The starting design is a 79-residue minibinder that sits with one strand and one helix against its target, a barstar (barnase inhibitor) domain-containing protein from Sphingomonadaceae.

Starting design: MSERFYAIIISRDENGDLVVRLERSEGSPEEFPEEMEREGAYVIVGSPNVEPENVTPKEEARFERVFERLVELLKRLLQ

Target: MHIISLDAQNWKTASDFYDALLGRLGAPDWHGRNIAALVDSMIVGDINQVEFPLRVDVTGVNRTNEQARDAMLSAFVALTRYGAVARITRSEASLEIGDGVSP

Predicted starting complex, target first:
């Protein structure tokens, strides 16, 4: 299990969420900052520098800006469509992606 | 009659944390939500004839609306 830990408390915008996650994924500079691009990189492609299974743990969710929090929630929920599992509390969120993506 | 369908399920784990997952199932798309809701979950059932990752653009727009509603539901449940 590869684990990425993010602290959301200083995030102000949707871009802050994407920058933090993509930076830890080792994504290339040209990576799009949207859900479709994230699905391509986390579910379909191997352009990121991490291995599966993967877990992303986010703390400080209750202290972050609504815009950044909503972007994170939207991304995590969208990824569940492809087999990821999201766990969400008022202060923390996590996303787990296993070895298999359901065809 | 038994159908293939998918469902997006929001439930609480043993710690009370909200868990969001997709489940592919076979059975009654009408009875499955009722069964899960008796256990305290929130369920959205997808089309029995369409895989969630291989949808048309029209179906994709429907999924976007479902996910918007899911995010709003999560925000309410976290209050």
């Amino acid at each position: 299990m590869h684990i990425i830990s993010l602290d959301a408390q200083n995030w102000k915008t949707a871009s802050d969420f994407y920058d933090a996650l993509l930076g830890r994924l080792g994504a290339p500079d040209w990576h799009g900052r949207n859900i479709a691009a994230l699905v391509d990189s986390m579910i379909v492609g191997d352009i990121n520098q991490v291995e599966f299974p993967l877990r992303v743990d986010v703390t400080g969710v209750n202290r972050t800006n609504e815009q950044a929090r909503d972007a994170m929630l939207s991304a995590f929920v969208a990824l569940t469509r492809y087999g990821a599992v999201a766990r969400i509390t008022r202060s923390e969120a996590s996303l787990e992606i296993g070895d298999g993506v359901s065809p | 009659m038994s159908e293939r369908f998918y469902a997006i399920i929001i439930s609480r784990d043993e710690n009370g944390d909200l868990v969001v997952r997709l489940e592919r199932s076979e059975g009654s798309p009408e009875e499955f939500p009722e069964e899960m809701e008796r256990e305290g979950a929130y369920v959205i059932v997808g089309s029995p004839n369409v895989e969630p990752e291989n949808v048309t653009p029209k179906e994709e727009a429907r999924f976007e609306r479902v996910f918007e509603r899911l995010v709003e539901l999560l925000k309410r449940l976290l209050q």

The structures here are computed, so every effect on binding is a prediction rather than a measurement.

The binder's second strand pairs with a target strand, its Leu18 and Val20 making backbone hydrogen bonds to target Ile88 and Ala86. Its second helix covers the target's helical face around Val77 and Ala78. Salt bridges flank this patch, joining binder Glu60 to target Arg81 and binder Lys75 to target Glu66 and Asp70. Each trial alters the template, meaning the best design so far, and is compared with it.

Q: What does V55A do in the loop before the binder's second helix?

A: The variant is predicted to bind better and becomes the template. Both valine and alanine only graze target Arg81, but elsewhere binder Arg24 gains a hydrogen bond to that residue's backbone, and binder Pro52 packs against it. Binder Leu22 replaces Val20 against target Thr80, while binder Arg21 eases away from target Val85. The smaller side chain may help indirectly, by letting its surroundings settle.

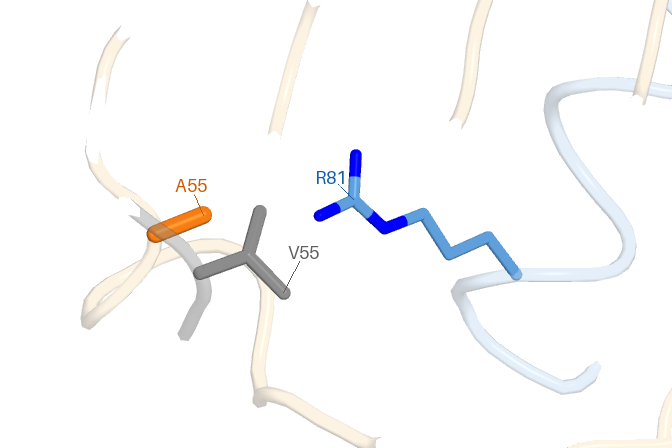
V55A is shown beside target Arg81, with the old side chain gray, the new one orange and the target in blue. Each close-up shows one of several predicted models, with close polar atoms joined by dashes; only those that persist from model to model count as bonds in the text.

Q: How does F67V, in the middle of the second helix, fare?

A: It is expected to give a stronger binder and is carried forward. Binder Phe67 lay against target Val77, Ala78 and Arg81; valine keeps the first two and trades Arg81 for Ser74. Binder Ile8 now reaches target Val77, and binder Phe63 reaches target Ala78, suggesting that removing the ring lets neighboring side chains close in.

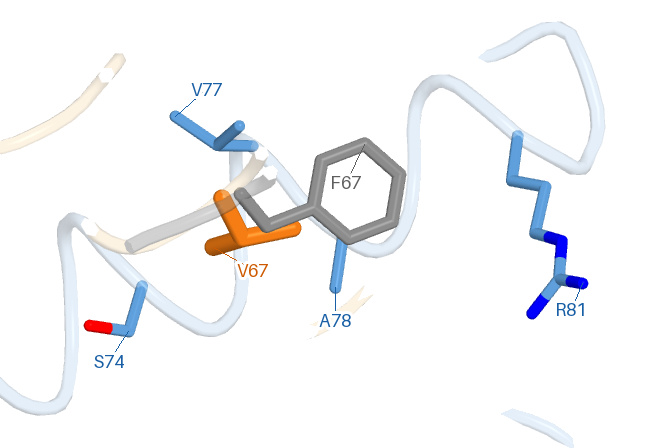
F67V is shown with target Ser74, Val77, Ala78 and Arg81.

Q: What follows from K58E, a charge reversal early in the second helix?

A: The design is predicted to bind worse, so the template keeps Lys58. Neither side chain has a lasting contact with the target, and the contacts leave this result unexplained.

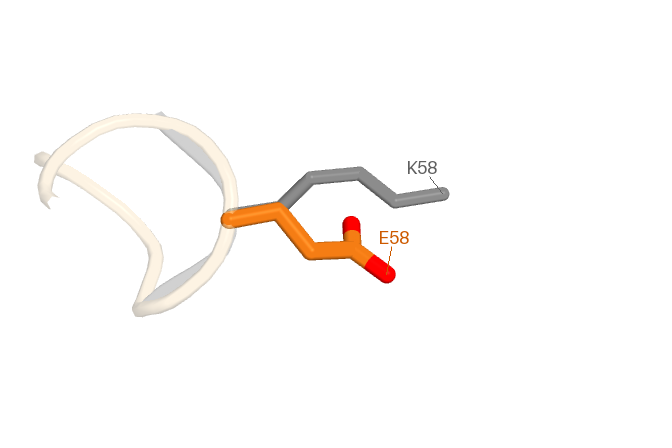
K58E is shown with no target residue near enough to draw.

Q: What happens when V67I adds one carbon to the side chain?

A: A weaker binder is expected, and Val67 stays. Isoleucine meets the same target residues, Ser74, Val77 and Ala78. Binder Leu74 gains contact with target Ile88, but binder Ile8 loses target Val77. The bulkier branched shape may hold Ile8 away, as phenylalanine may have done.

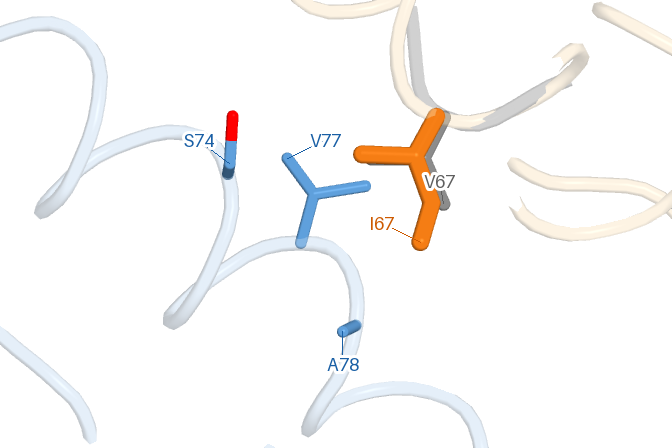
V67I appears among target Ser74, Val77 and Ala78.

Q: How do E39R in the first helix and V67R and L70A in the second perform together?

A: This combination is predicted to bind better, and all three substitutions enter the template. Binder Arg67 keeps the packing against target Ser74, Val77 and Ala78, extends to Ile35 and hydrogen-bonds to Ser74. Arginine's flexible hydrocarbon stem and polar tip plausibly suit a nonpolar patch bordered by a hydroxyl, so size alone does not seem to govern this position.

Binder Ala70 only brushes target Val77, where leucine packed, and binder Ile8 loses that contact too, while binder Lys75 settles against target Asp70. Binder position 39 has no stable target contact before or after. No single substitution can be given the credit.

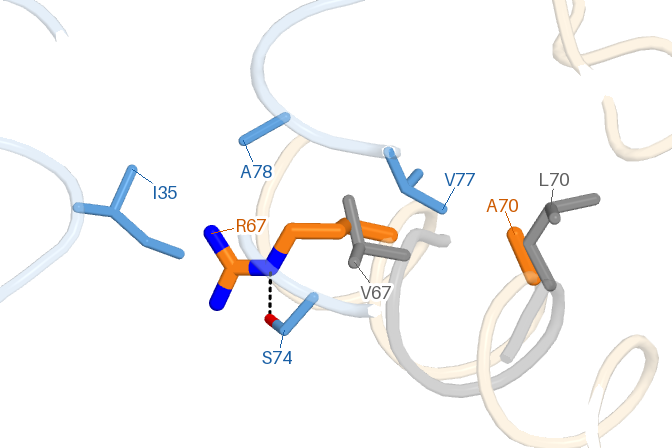
V67R and L70A are shown with target Ile35, Ser74, Val77 and Ala78.

Q: What is the effect of R21G, which removes a side chain from the second strand?

A: Predicted binding is about the same, and the template is unchanged. Binder Arg21 only skims target Thr80, Ala84 and Val85, and glycine is similarly marginal beside Thr80, Ala84 and Pro103. There appears to be little interaction to lose.

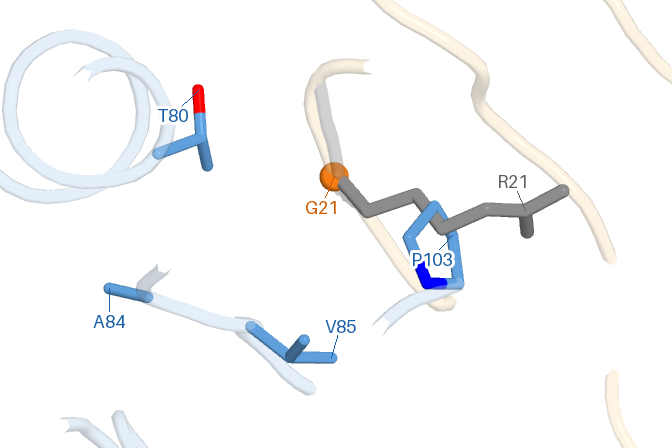
R21G is shown near target Thr80, Ala84, Val85 and Pro103.

Q: What about V19I in the second strand, with E51K and P52A in a loop?

A: The variant is expected to bind about as well as the template and is not adopted. Binder Ile19 rests on target Arg87 as valine did, Ala52 retains proline's contacts with target Arg81 and Tyr82, and position 51 remains unengaged. Binder Asp17 gains packing and a salt bridge with target Arg87, without an evident net benefit.

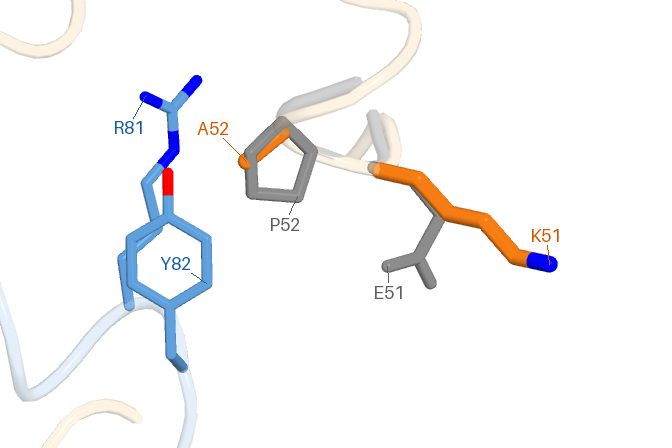
P52A and E51K appear with target Arg81 and Tyr82.

Q: How does the template respond to D13K in the first strand, E60D in the second helix and Q79R at the C-terminus?

A: It is predicted to bind neither better nor worse, so none is kept. Binder Lys13 forfeits aspartate's salt bridge with target Arg87. The shorter Asp60 still pairs with target Arg81, and Arg79 preserves the backbone hydrogen bond to target Arg90. The lost bridge seems dispensable, unless the other substitutions compensate.

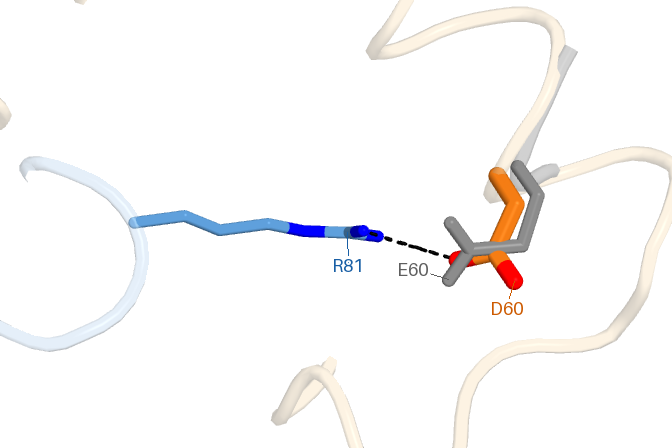
E60D is shown beside target Arg81.

Q: What comes of V20W, which puts a large aromatic ring on the second strand?

A: Expected binding stays level, and the template retains Val20. Tryptophan keeps the backbone hydrogen bond with target Ala86 and adds packing against target Leu73, Val77, Ala86, Arg87 and Ile88. Binder Asp17, Leu18 and Ala70 also gain packing, while Leu78 stops packing against target Arg90. There is apparently room for the ring, but more contact need not mean stronger predicted binding.

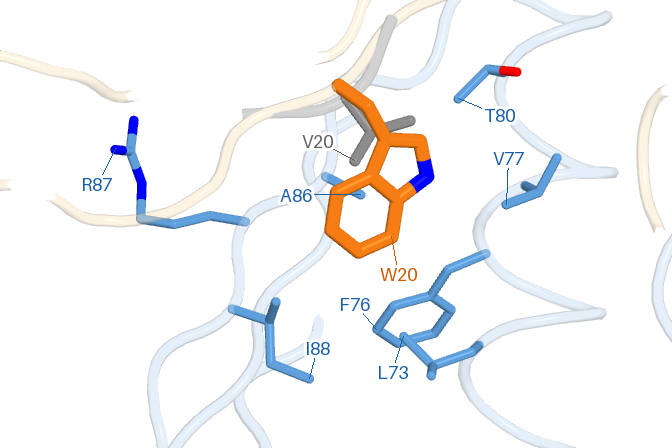
V20W is shown amid target Leu73, Phe76, Val77, Thr80, Ala86, Arg87 and Ile88.

Q: What does Q79R do by itself?

A: The design is expected to be a comparable binder, so Gln79 remains. Either residue hydrogen-bonds to target Arg90 through its own backbone, which probably explains why the side chain matters so little.

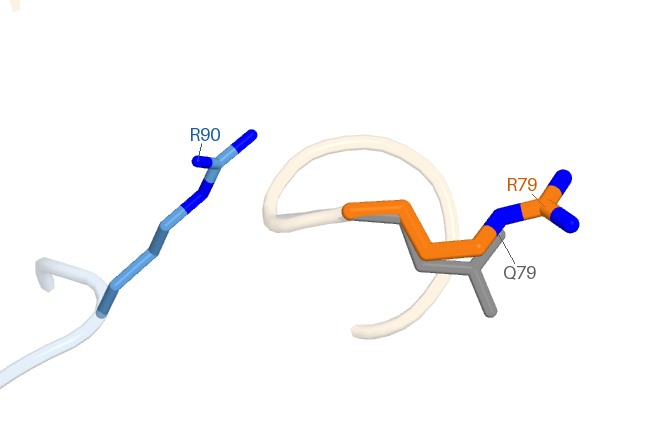
Q79R appears next to target Arg90.

Q: And what if Q79D places a negative charge there?

A: Predicted binding again holds steady, and the template stands. The backbone hydrogen bond to target Arg90 persists, with no salt bridge added. Elsewhere, binder Lys75 comes near the similarly charged target Arg69. Neutral, positive and negative side chains all seem acceptable at this terminus.

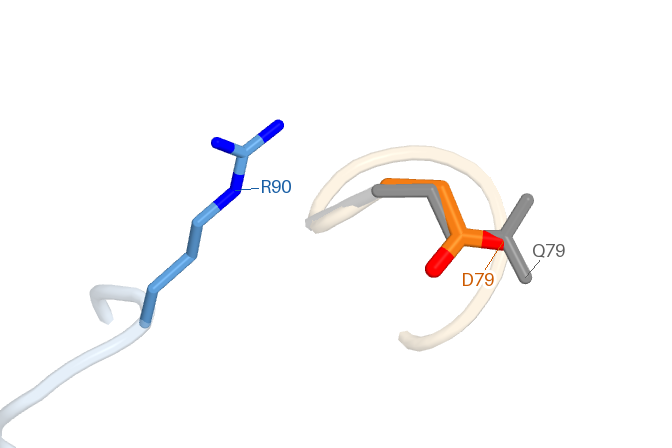
Q79D appears next to target Arg90.

Q: How does F63I, in the second helix, compare with the template?

A: It is predicted to bind much the same and is set aside. Binder Phe63 lies against target Ala78 and Arg81, whereas isoleucine keeps only Arg81. Binder Arg67 loses packing with target Ile35 and Ser74, while the backbone of binder Val50 gains a hydrogen bond to target Arg81. These shifts may offset one another.

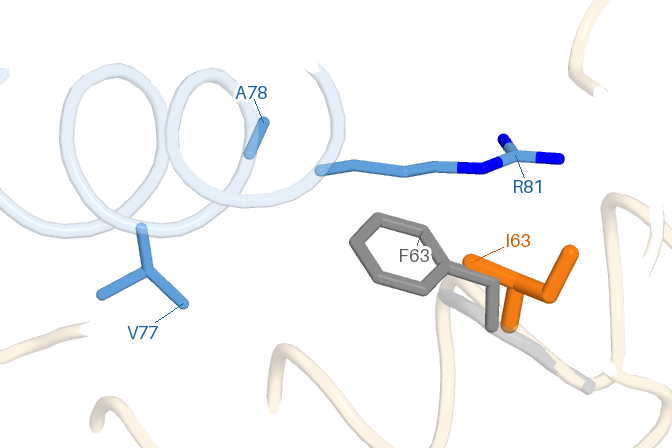
F63I is shown with target Val77, Ala78 and Arg81.

Q: What results from D17L in the second strand, plus E60K and F63W in the second helix?

A: No clear change in binding is predicted, and the template stays. Binder Leu17 packs against target Thr89 as aspartate did, and Trp63 covers target Ala78 and Arg81 like phenylalanine. Binder Lys60 loses the salt bridge to target Arg81, and Arg67 no longer packs against target Ser74. That bridge may be inessential, although the accompanying substitutions could mask a cost.

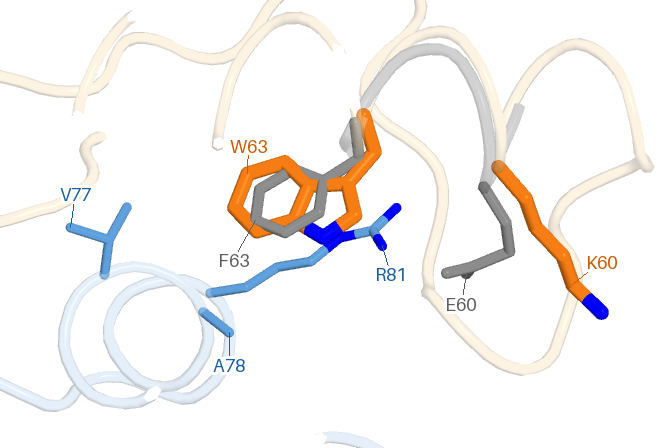
F63W and E60K are shown with target Val77, Ala78 and Arg81.

Q: What happens when V71S brings a small polar residue into the second helix?

A: The variant is expected to bind similarly and is not carried forward. Binder Val71 sits against target Leu73, Ser74 and Val77, which serine scarcely reaches. Binder Arg67 also loses its packing with target Ser74, and Lys75 its salt bridge with target Glu66. The contacts do not explain why these losses are tolerated.

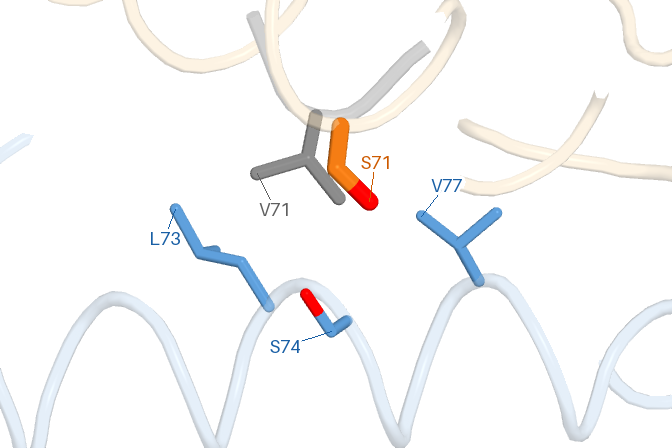
V71S is shown near target Leu73, Ser74 and Val77.

Q: How does K75R, late in the second helix, turn out?

A: An equivalent binder is expected, so Lys75 stays. Lysine forms salt bridges with target Glu66 and Asp70, while arginine keeps only the Asp70 bridge and packing, and approaches the positive target Arg69. New packing by binder Leu18, Ala70 and Leu74, against target Ile88, Val77 and Leu73 respectively, may balance the poorer charge pairing.

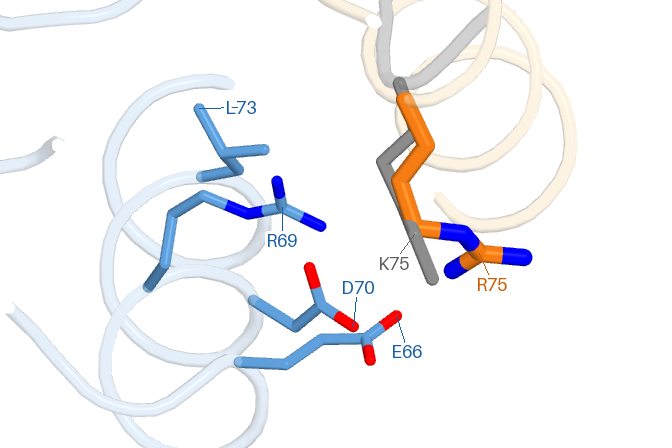
K75R appears with target Glu66, Arg69, Asp70 and Leu73.

Q: What does E60Q do by neutralizing a charge in the second helix?

A: The design is predicted to bind about equally well, and Glu60 is retained. The salt bridge with target Arg81 becomes a hydrogen bond from glutamine. Because this substitution is made alone, it suggests more directly that the negative charge is optional.

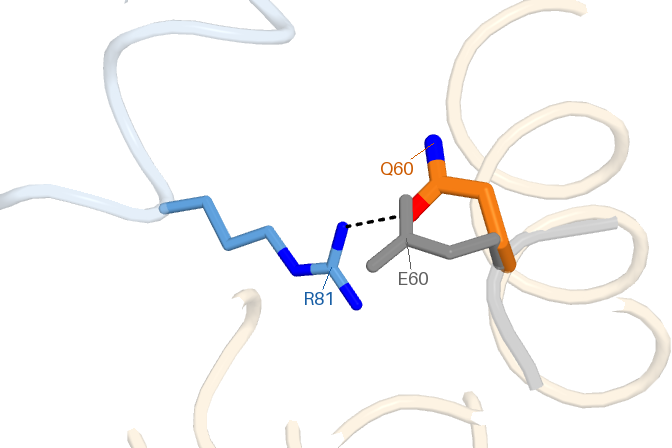
E60Q is shown beside target Arg81.

The best design overall carries E39R, V55A, F67R and L70A, and is predicted to bind far better than the start, with a confidently modeled interface.

Final design: MSERFYAIIISRDENGDLVVRLERSEGSPEEFPEEMERRGAYVIVGSPNVEPENATPKEEARFERVRERAVELLKRLLQ

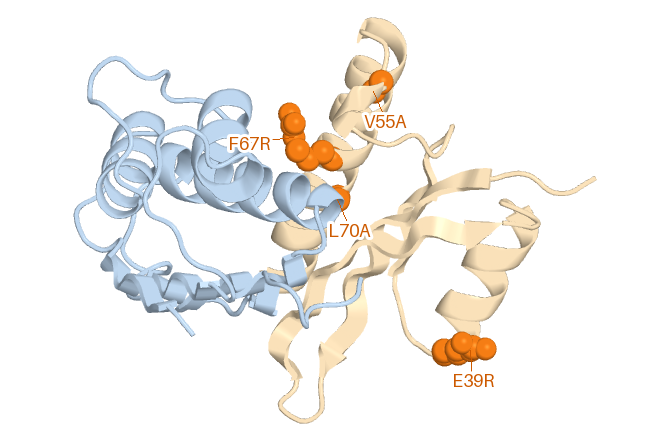
The whole final complex shows the target in pale blue and the binder in pale orange, with side chains that differ from the start as orange spheres.

The predictions favor a binder that pairs a strand with target Ala86 and Ile88, here through the backbones of Val20 and Leu18, and lays a helix across target Ser74, Val77 and Ala78. Binder Leu22, Arg24, Pro52, Glu60 and Phe63 surround target Arg81, while nonpolar Leu74 and Leu78 cover target Ile88.

The clearest preferences are at binder positions 55 and 67. Small alanine is favored over valine at 55. At 67, valine is favored over phenylalanine and isoleucine, and the best design has a long, flexible, hydrogen-bonding arginine there, tested only alongside Arg39 and Ala70. Positions 20 and 63 accept hydrophobic side chains of different sizes, 71 accepts valine or serine, 60 an acid or an amide, and 75 either lysine or arginine, while 79 works through its backbone.

The predictions argue against phenylalanine or isoleucine at binder position 67, at least with Leu70 present, and against glutamate at 58. They also give little reason to add bulk at 20 or extra salt bridges to target Arg87 simply to make more contacts.